Nanobody substitutions against a Microcystis carrier domain

The target is a carrier domain-containing protein from Microcystis, and the sequence used may be just one domain of it. The site is mostly helical, with some adjoining loop, and mixes aromatic, aliphatic and charged side chains.

Target sequence: MTPQDPYRIKLNDLIREGISDPAIVLTADLHLEEDLGIDSLDKWELLARIEKEFNISLGWESLQKVDTVRSLYDIVSDALNNL

The starting binder is a nanobody (VHH) of 126 residues: QVQLVESGGGLVQAGDSLRLSCAASGRIDDNYLMAWFRQAPGKEREFVAAIIWGGGYTYYADSVRGRFTISKDNAKNTVNLRMNSLKSEDTAIYYCAAVKDGSFLGVRRPEAYDYWGQGTQVTVSS

Structure prediction before any mutation:
Amino acid sequence: MTPQDPYRIKLNDLIREGISDPAIVLTADLHLEEDLGIDSLDKWELLARIEKEFNISLGWESLQKVDTVRSLYDIVSDALNNL
Amino acid sequence: QVQLVESGGGLVQAGDSLRLSCAASGRIDDNYLMAWFRQAPGKEREFVAAIIWGGGYTYYADSVRGRFTISKDNAKNTVNLRMNSLKSEDTAIYYCAAVKDGSFLGVRRPEAYDYWGQGTQVTVSS
């Protein structure tokens, strides 16, 4: 596991709470809405849970940037690096 | 400084619709979060709905989801709340609130908002 594995593991757990199909294998290239069924309201709730879990603040632009699982990893990594 | 003034409250029957408006004076830019809260007698102030001025992303309390619609009008510098299928439980003073650079976690919390209107009464009789 890499130094980033604890953050990605926890982030994957939060993403999975929003997935309607539990059989989906979560990979970085999957789109939150088209592939995982995470709509705009679910994205807001997901970002709020991330803020709580990691004790960070994500800017409003995160809603526009969040598209794939990878984009979410990048947003969270950037926020953690700015602490 | 932002000043907020609500309007459109009144007495209606259960099942009716009502539209509230919140006029903002002062500059509202894309980083503002605008929200409606409500407070029934003897209860704490409760989140209803929010809209991010930039992009118009919305968020709703479960109790109003599907019945209420928050929207904005850039030309009038207003935030509106369309309330359909009103119930007696919706009876409250409705407050408009605003904050610049809020958080997703803080959207439901009255403490997260810096600017508040005076409120407008909505009464739903059965």

Numbering runs sequentially along each chain and follows no antibody scheme. All substitutions are in the binder. Every structure and change in binding described here comes from computational prediction, with nothing measured at the bench.

In the starting model, binder L33 in CDR1 and I52 in CDR2 rest against target W44 and W60. Also in CDR2, Y57 meets target L63 and Q64, and Y59 meets target L41, W44 and E45. CDR3 supplies F104, L105 and V107, along a stretch that includes target W44, E51 and K52. This design is the first running best.

The first design, D101Y in CDR3, scores far below the start. Aspartate and tyrosine alike only graze target W60, so the contacts do not explain the drop. The aspartate may help shape the loop.

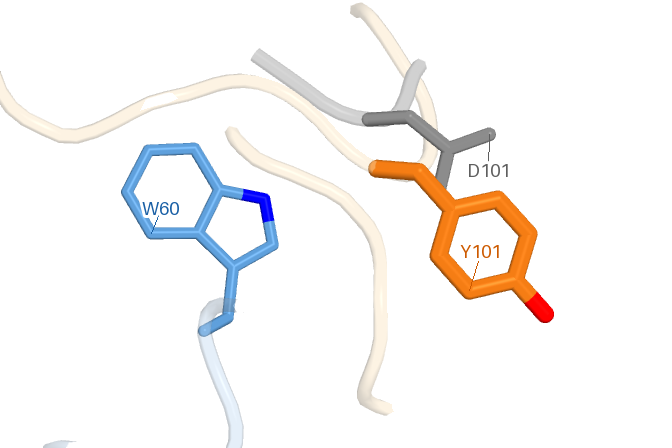
D101Y near target W60, with the old side chain in gray, the new one in orange and target residues in blue. Throughout, dashed lines are the polar contacts of just the one model drawn; the text goes by what most predictions agree on, which may be fewer bonds.

Y57N with T58W, both in CDR2, scores about level with the running best and is not kept. The smaller asparagine holds on to target L63 but gives up Q64, while tryptophan, like threonine before it, hardly reaches target W44. The backbone of binder F104 gains a hydrogen bond to that same W44, with no net benefit.

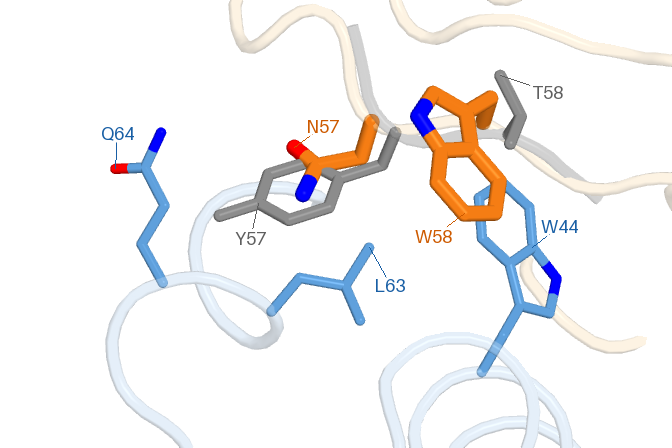
Y57N and T58W with target W44, L63 and Q64.

G102R in CDR3 is predicted to bind far worse. The glycine only brushes target W60, yet with arginine the binder has no reliable placement on the target. Glycine fits tight spaces and allows backbone angles that other residues resist, and the loop may need either property here.

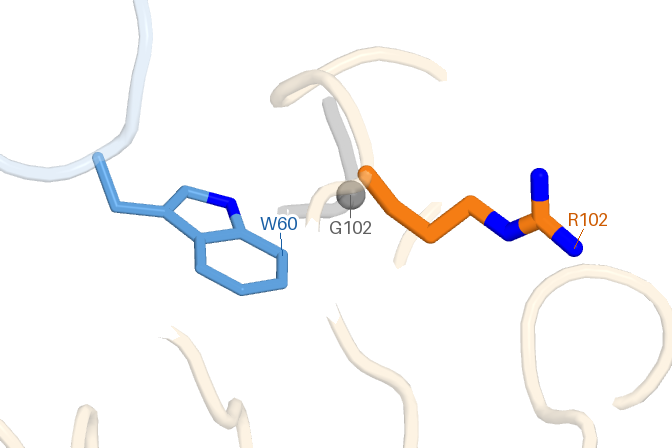
G102R beside target W60.

Pairing I52L in CDR2 with V107Y in CDR3 gives a design that scores below the running best. Leucine keeps target W60 but loses W44, and tyrosine lies against W44 as valine did. New CDR3 backbone hydrogen bonds appear, but binder N31 loses its bond to target W60, Y59 leaves target E45, and R65 leaves target L41. The cost cannot be assigned to either substitution.

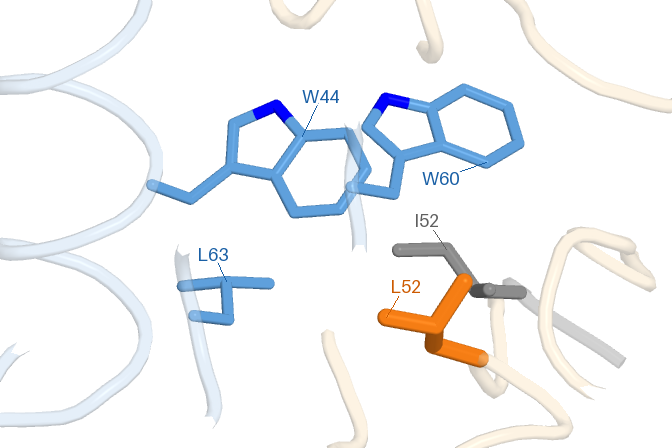
I52L with target W44, W60 and L63.

Y57F with L105Q leaves predicted binding essentially unchanged, and the running best stands. Phenylalanine touches target L63 and Q64 just as tyrosine did. Glutamine, in CDR3, retains target E51 and K52 and adds A48. The hydrogen bond from position 105 to target E51 uses the binder's backbone, which may be why a polar side chain can stand in for leucine.

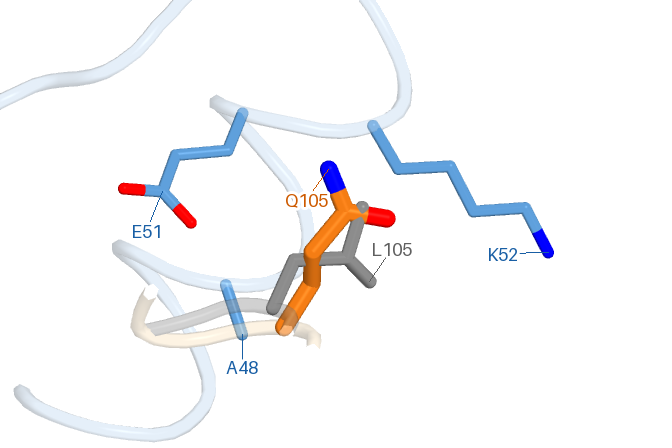
L105Q with target A48, E51 and K52.

Y57F with G102N scores far below the running best. The model cannot settle on a complex, so there are no new contacts to compare. Y57F was tolerated in the previous design and G102R was damaging alone, which points to the loss of glycine.

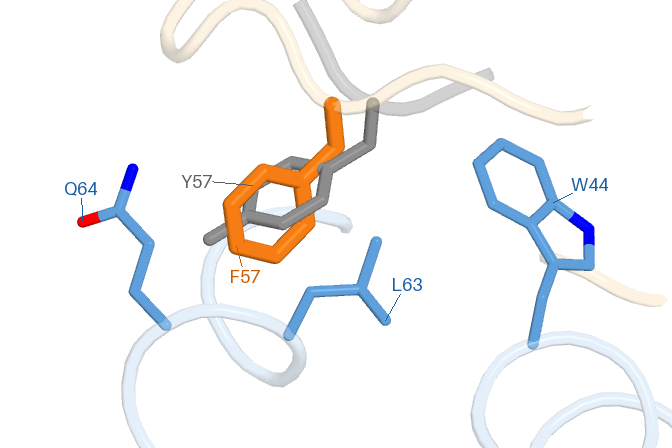
Y57F with target W44, L63 and Q64.

For Y57F with L105W, the prediction is again about even, and neither is adopted. Phenylalanine keeps the same partners. Tryptophan trades side-chain contact with target E51 and K52 for A48, while the backbone bond to E51 survives. Position 105 appears to accept quite different side chains.

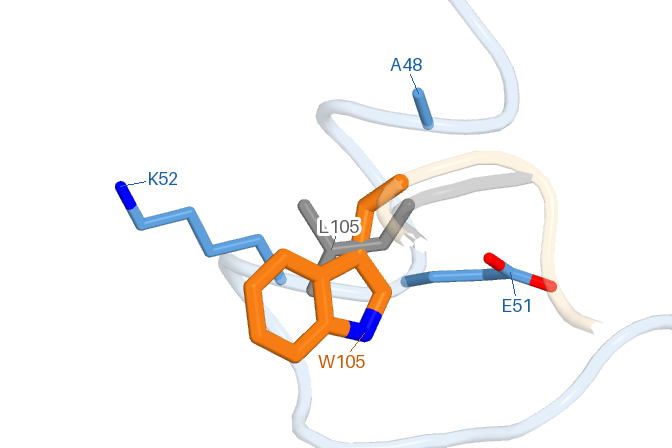
L105W with target A48, E51 and K52.

Combining I52Y with G102L is predicted to weaken binding greatly. Isoleucine had touched target W44 and W60, but this variant has no dependable pose in which to assess the tyrosine. Charged, polar and hydrophobic replacements for binder G102 have now all accompanied that result, so the design says little about position 52.

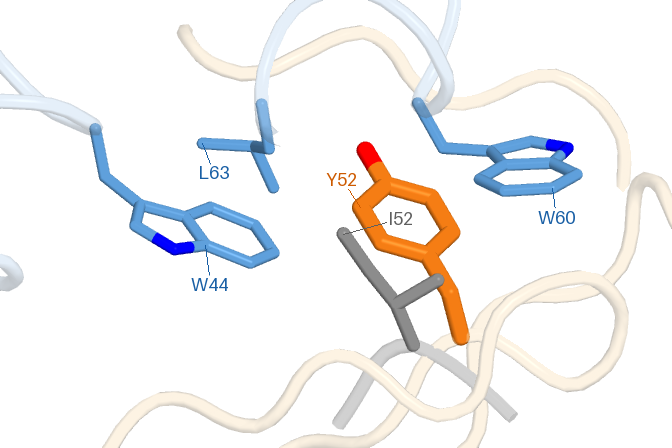
I52Y with target W44, W60 and L63.

L33A with Y57F scores below the running best. In CDR1, the short alanine still touches target W60 but no longer reaches W44. Phenylalanine 57 again meets target L63 and Q64, making the lost leucine packing the likelier cause, although it is not tested alone.

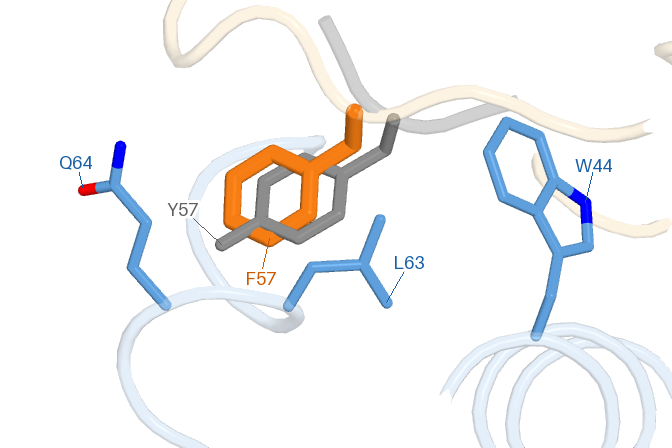
Y57F with target W44, L63 and Q64.

T58G on its own is predicted to bind worse. Threonine scarcely touches target W44, and glycine scarcely touches target L41. The neighbouring binder Y57 shifts, however, exchanging target Q64 for S40. A more flexible backbone may hold this part of CDR2 less well.

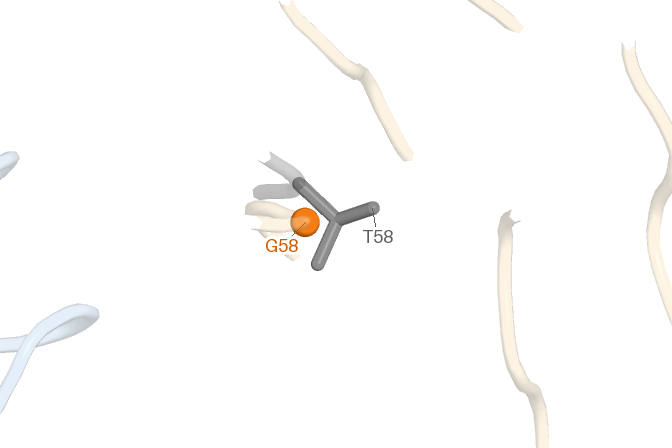
T58G, with no target residue close enough to be drawn.

With Y59V, the design falls far below the running best. Valine still contacts target L41 and W44 but does not extend to E45. Tyrosine offers both a broad ring and a hydroxyl that could reach the carboxylate, and this substitution removes them together.

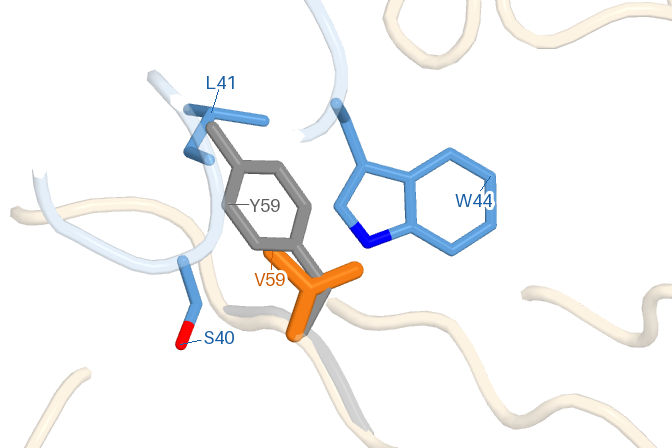
Y59V with target S40, L41 and W44, showing the old binder laid onto the new pose.

I52Y, this time alone, scores above the running best and takes its place. Where isoleucine touched target W44 and W60, the longer aromatic side chain spans W60, E61, L63 and Q64. The backbone of binder T58 gains a hydrogen bond to target W44, and binder V107 now reaches target W60. The wider coverage plausibly accounts for the gain, and the result implicates G102L in the earlier pairing.

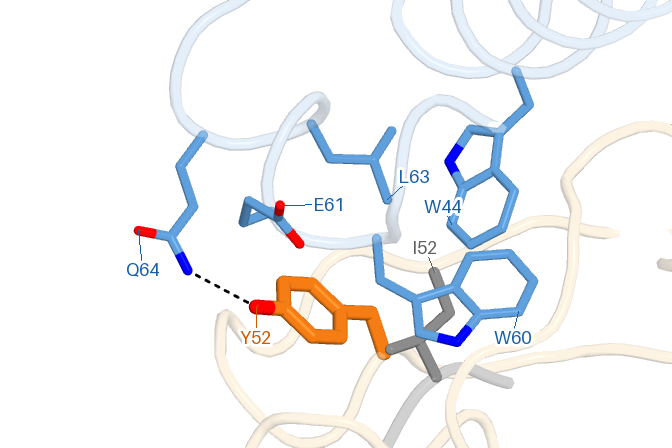
I52Y with target W44, W60, E61, L63 and Q64.

On that background, Y57F with T58P is predicted to bind better, and both are carried forward. Instead of target L63 and Q64, the ring at 57 now lies among S40, K43, W44, L63 and V66, a largely nonpolar setting if the lysine's long stem is included. Proline has no backbone NH, and the bond from position 58 to target W44 disappears.

The grip on target W60 also changes: binder D30 and the G54 backbone engage it as N31 and L33 let go. Binder Y52 exchanges target E61 for G59. Y57F never produced this arrangement in earlier designs, so proline or the presence of Y52 may help position the ring, but their shares are not separated.

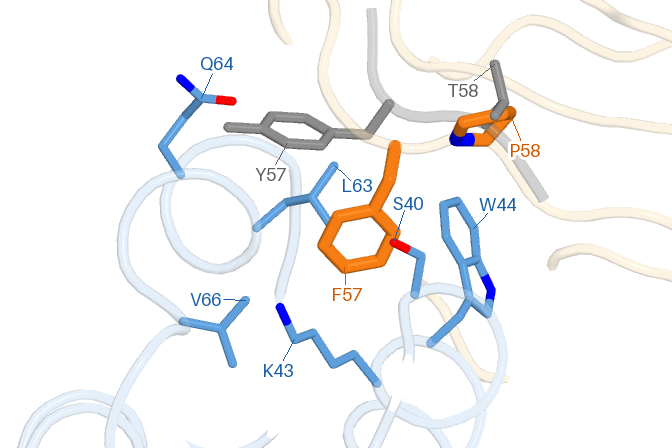
Y57F and T58P with target S40, K43, W44, L63, Q64 and V66.

F57L with F104L scores below the new running best. Leucine 57 loses target W44 and V66. In CDR3, leucine 104 preserves the backbone hydrogen bonds and contact with target W44, L47, A48, E51 and L63, but falls short of target L58 and G59. Both leucines seem to underfill spaces that suited a ring, and either could be responsible.

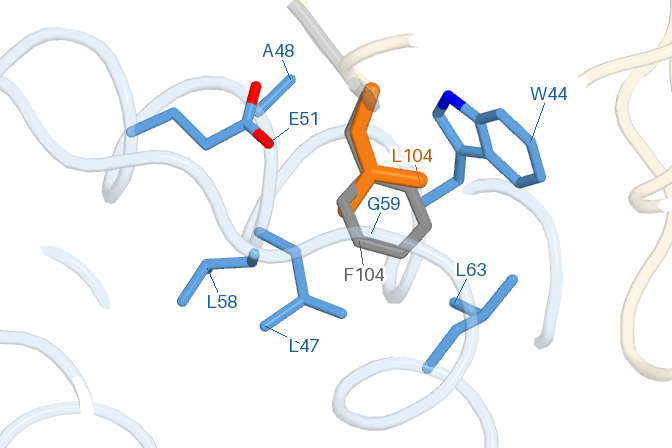
F104L with target W44, L47, A48, E51, L58, G59 and L63.

F57Y together with L105A is predicted to bind worse. The restored tyrosine keeps target S40 and L63 but loses K43, W44 and V66, perhaps because its hydroxyl fits poorly where the phenylalanine sat. Alanine retains the backbone bond to target E51 without packing against it. Binder G54 and G55 also lose their backbone bonds to target W60, though N31 gains a hydrogen bond there. The two effects cannot be told apart.

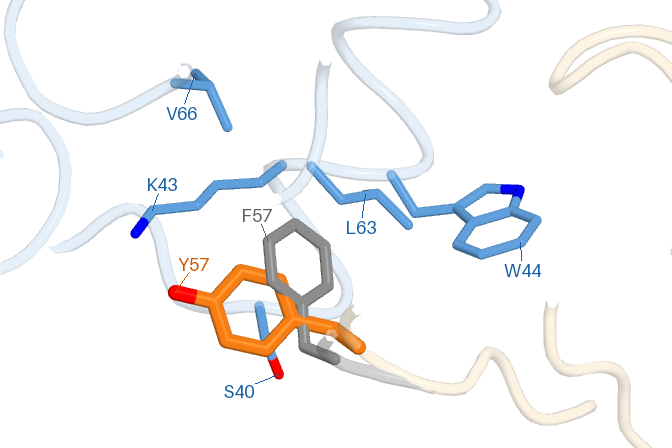
F57Y with target S40, K43, W44, L63 and V66.

Y52M with Y59F scores far below the running best. Methionine touches only target W60, whereas tyrosine also reached target W44, G59 and L63. Phenylalanine 59 stays on target L41 and W44 but, lacking the hydroxyl, loses its hydrogen bond and packing with E45. Binder D30, G54 and G55 release target W60, and new contacts to it from L33, G102 and F104 do not compensate.

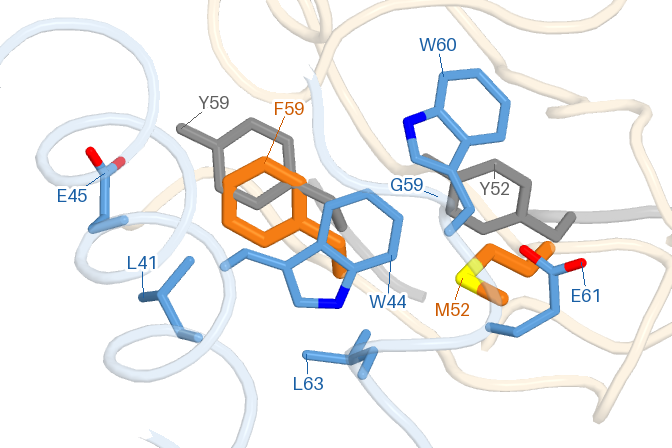
Y52M and Y59F with target L41, W44, E45, G59, W60, E61 and L63.

Y59F paired with S103L is also predicted to bind far worse, and no trustworthy pose emerges. In CDR3, serine 103 only skirts target E51, S57 and L58, though leucine might crowd the loop there. Every replacement of binder Y59 has come with a large drop, consistent with a need to reach target E45, but Y59F is never tested alone.

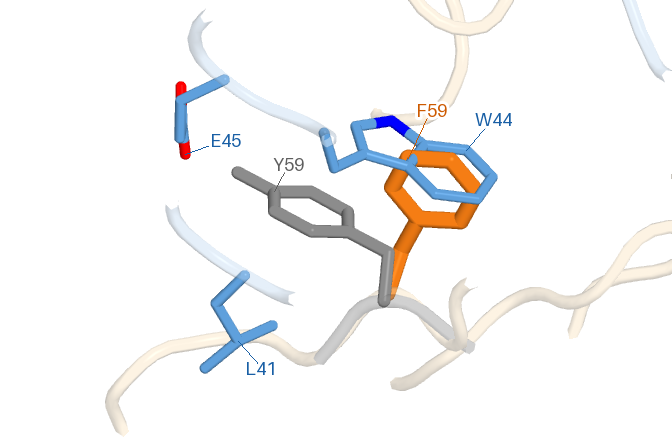
Y59F with target L41, W44 and E45, showing the variant laid onto the earlier design's pose.

The design carrying Y52K and F104Y scores far below the running best, and its position on the target is uncertain. Lysine puts a flexible, charged chain where a ring met target W44, W60 and L63. Tyrosine adds a hydroxyl to a ring seated among target W44, L47, A48 and L63. Either could disturb this nonpolar packing.

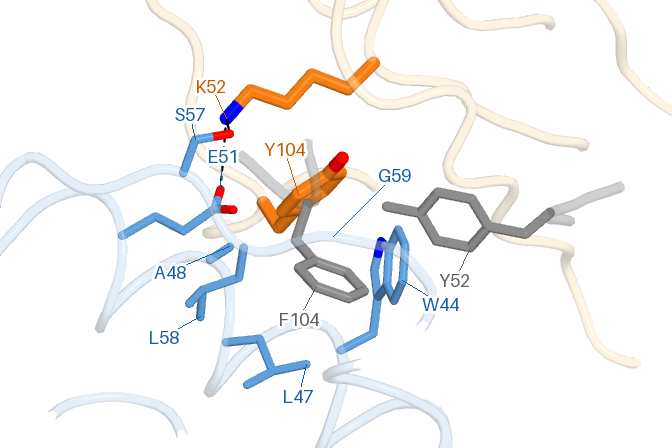
F104Y and Y52K with target W44, L47, A48, E51, S57, L58 and G59.

V99E with V107T, both in CDR3, is predicted to bind better and becomes the running best. Position 99 has no consistent target contact before or after. Threonine, close to valine in shape, keeps the packing against target W44 and adds a hydrogen bond to it. That bond is the visible gain, although an indirect contribution from the glutamate cannot be excluded.

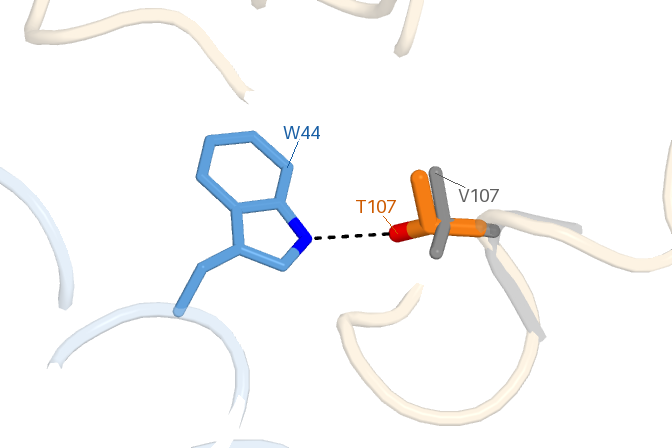
V107T with target W44.

This last design is the best overall. It carries I52Y, Y57F, T58P, V99E and V107T, scores far above the start, and has a confidently predicted interface.

Final sequence: QVQLVESGGGLVQAGDSLRLSCAASGRIDDNYLMAWFRQAPGKEREFVAAIYWGGGFPYYADSVRGRFTISKDNAKNTVNLRMNSLKSEDTAIYYCAAEKDGSFLGTRRPEAYDYWGQGTQVTVSS

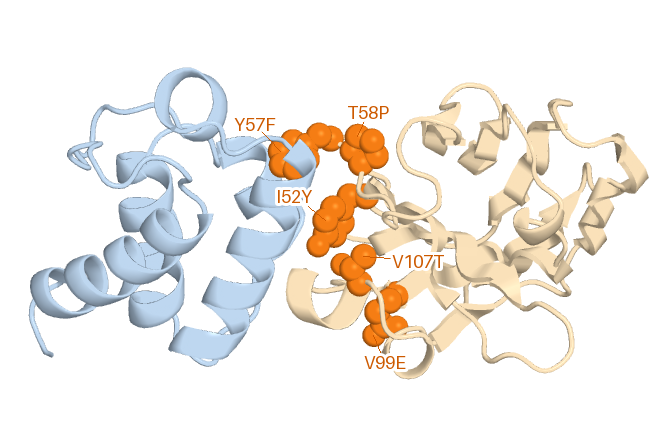
The whole final complex, with the target in pale blue, the binder in pale orange and side chains that differ from the start as orange spheres.

For this target, the predictions favor a binder that surrounds target W44 and covers the nonpolar surface running to target L63 and W60. Aromatic side chains carry most of that interface. Binder Y52 spans these residues, F57 sits beside target K43 and V66, and F104 fills the space by target L47, A48 and L58. Binder L33 adds aliphatic packing on target W44.

The favored polar groups have specific partners. Binder Y59 hydrogen-bonds to target E45 while its ring covers L41, and T107 offers a small hydroxyl-bearing side chain to target W44. The backbones of binder G54 and G55 bond to target W60, and those of F104 and L105 to target E51. In the final model, framework R65 also forms a salt bridge with target D39.

The predictions also favor keeping binder G102 and D101, despite their minimal contact, and P58 alongside F57, while position 105 has room for variation. They argue against giving position 102 a side chain, putting glycine at 58 or shortening Y59. With less certainty, because the substitutions came in pairs, they also argue against trimming L33, removing the Y59 hydroxyl, or replacing the final rings at 52, 57 and 104 with nonaromatic or more polar side chains.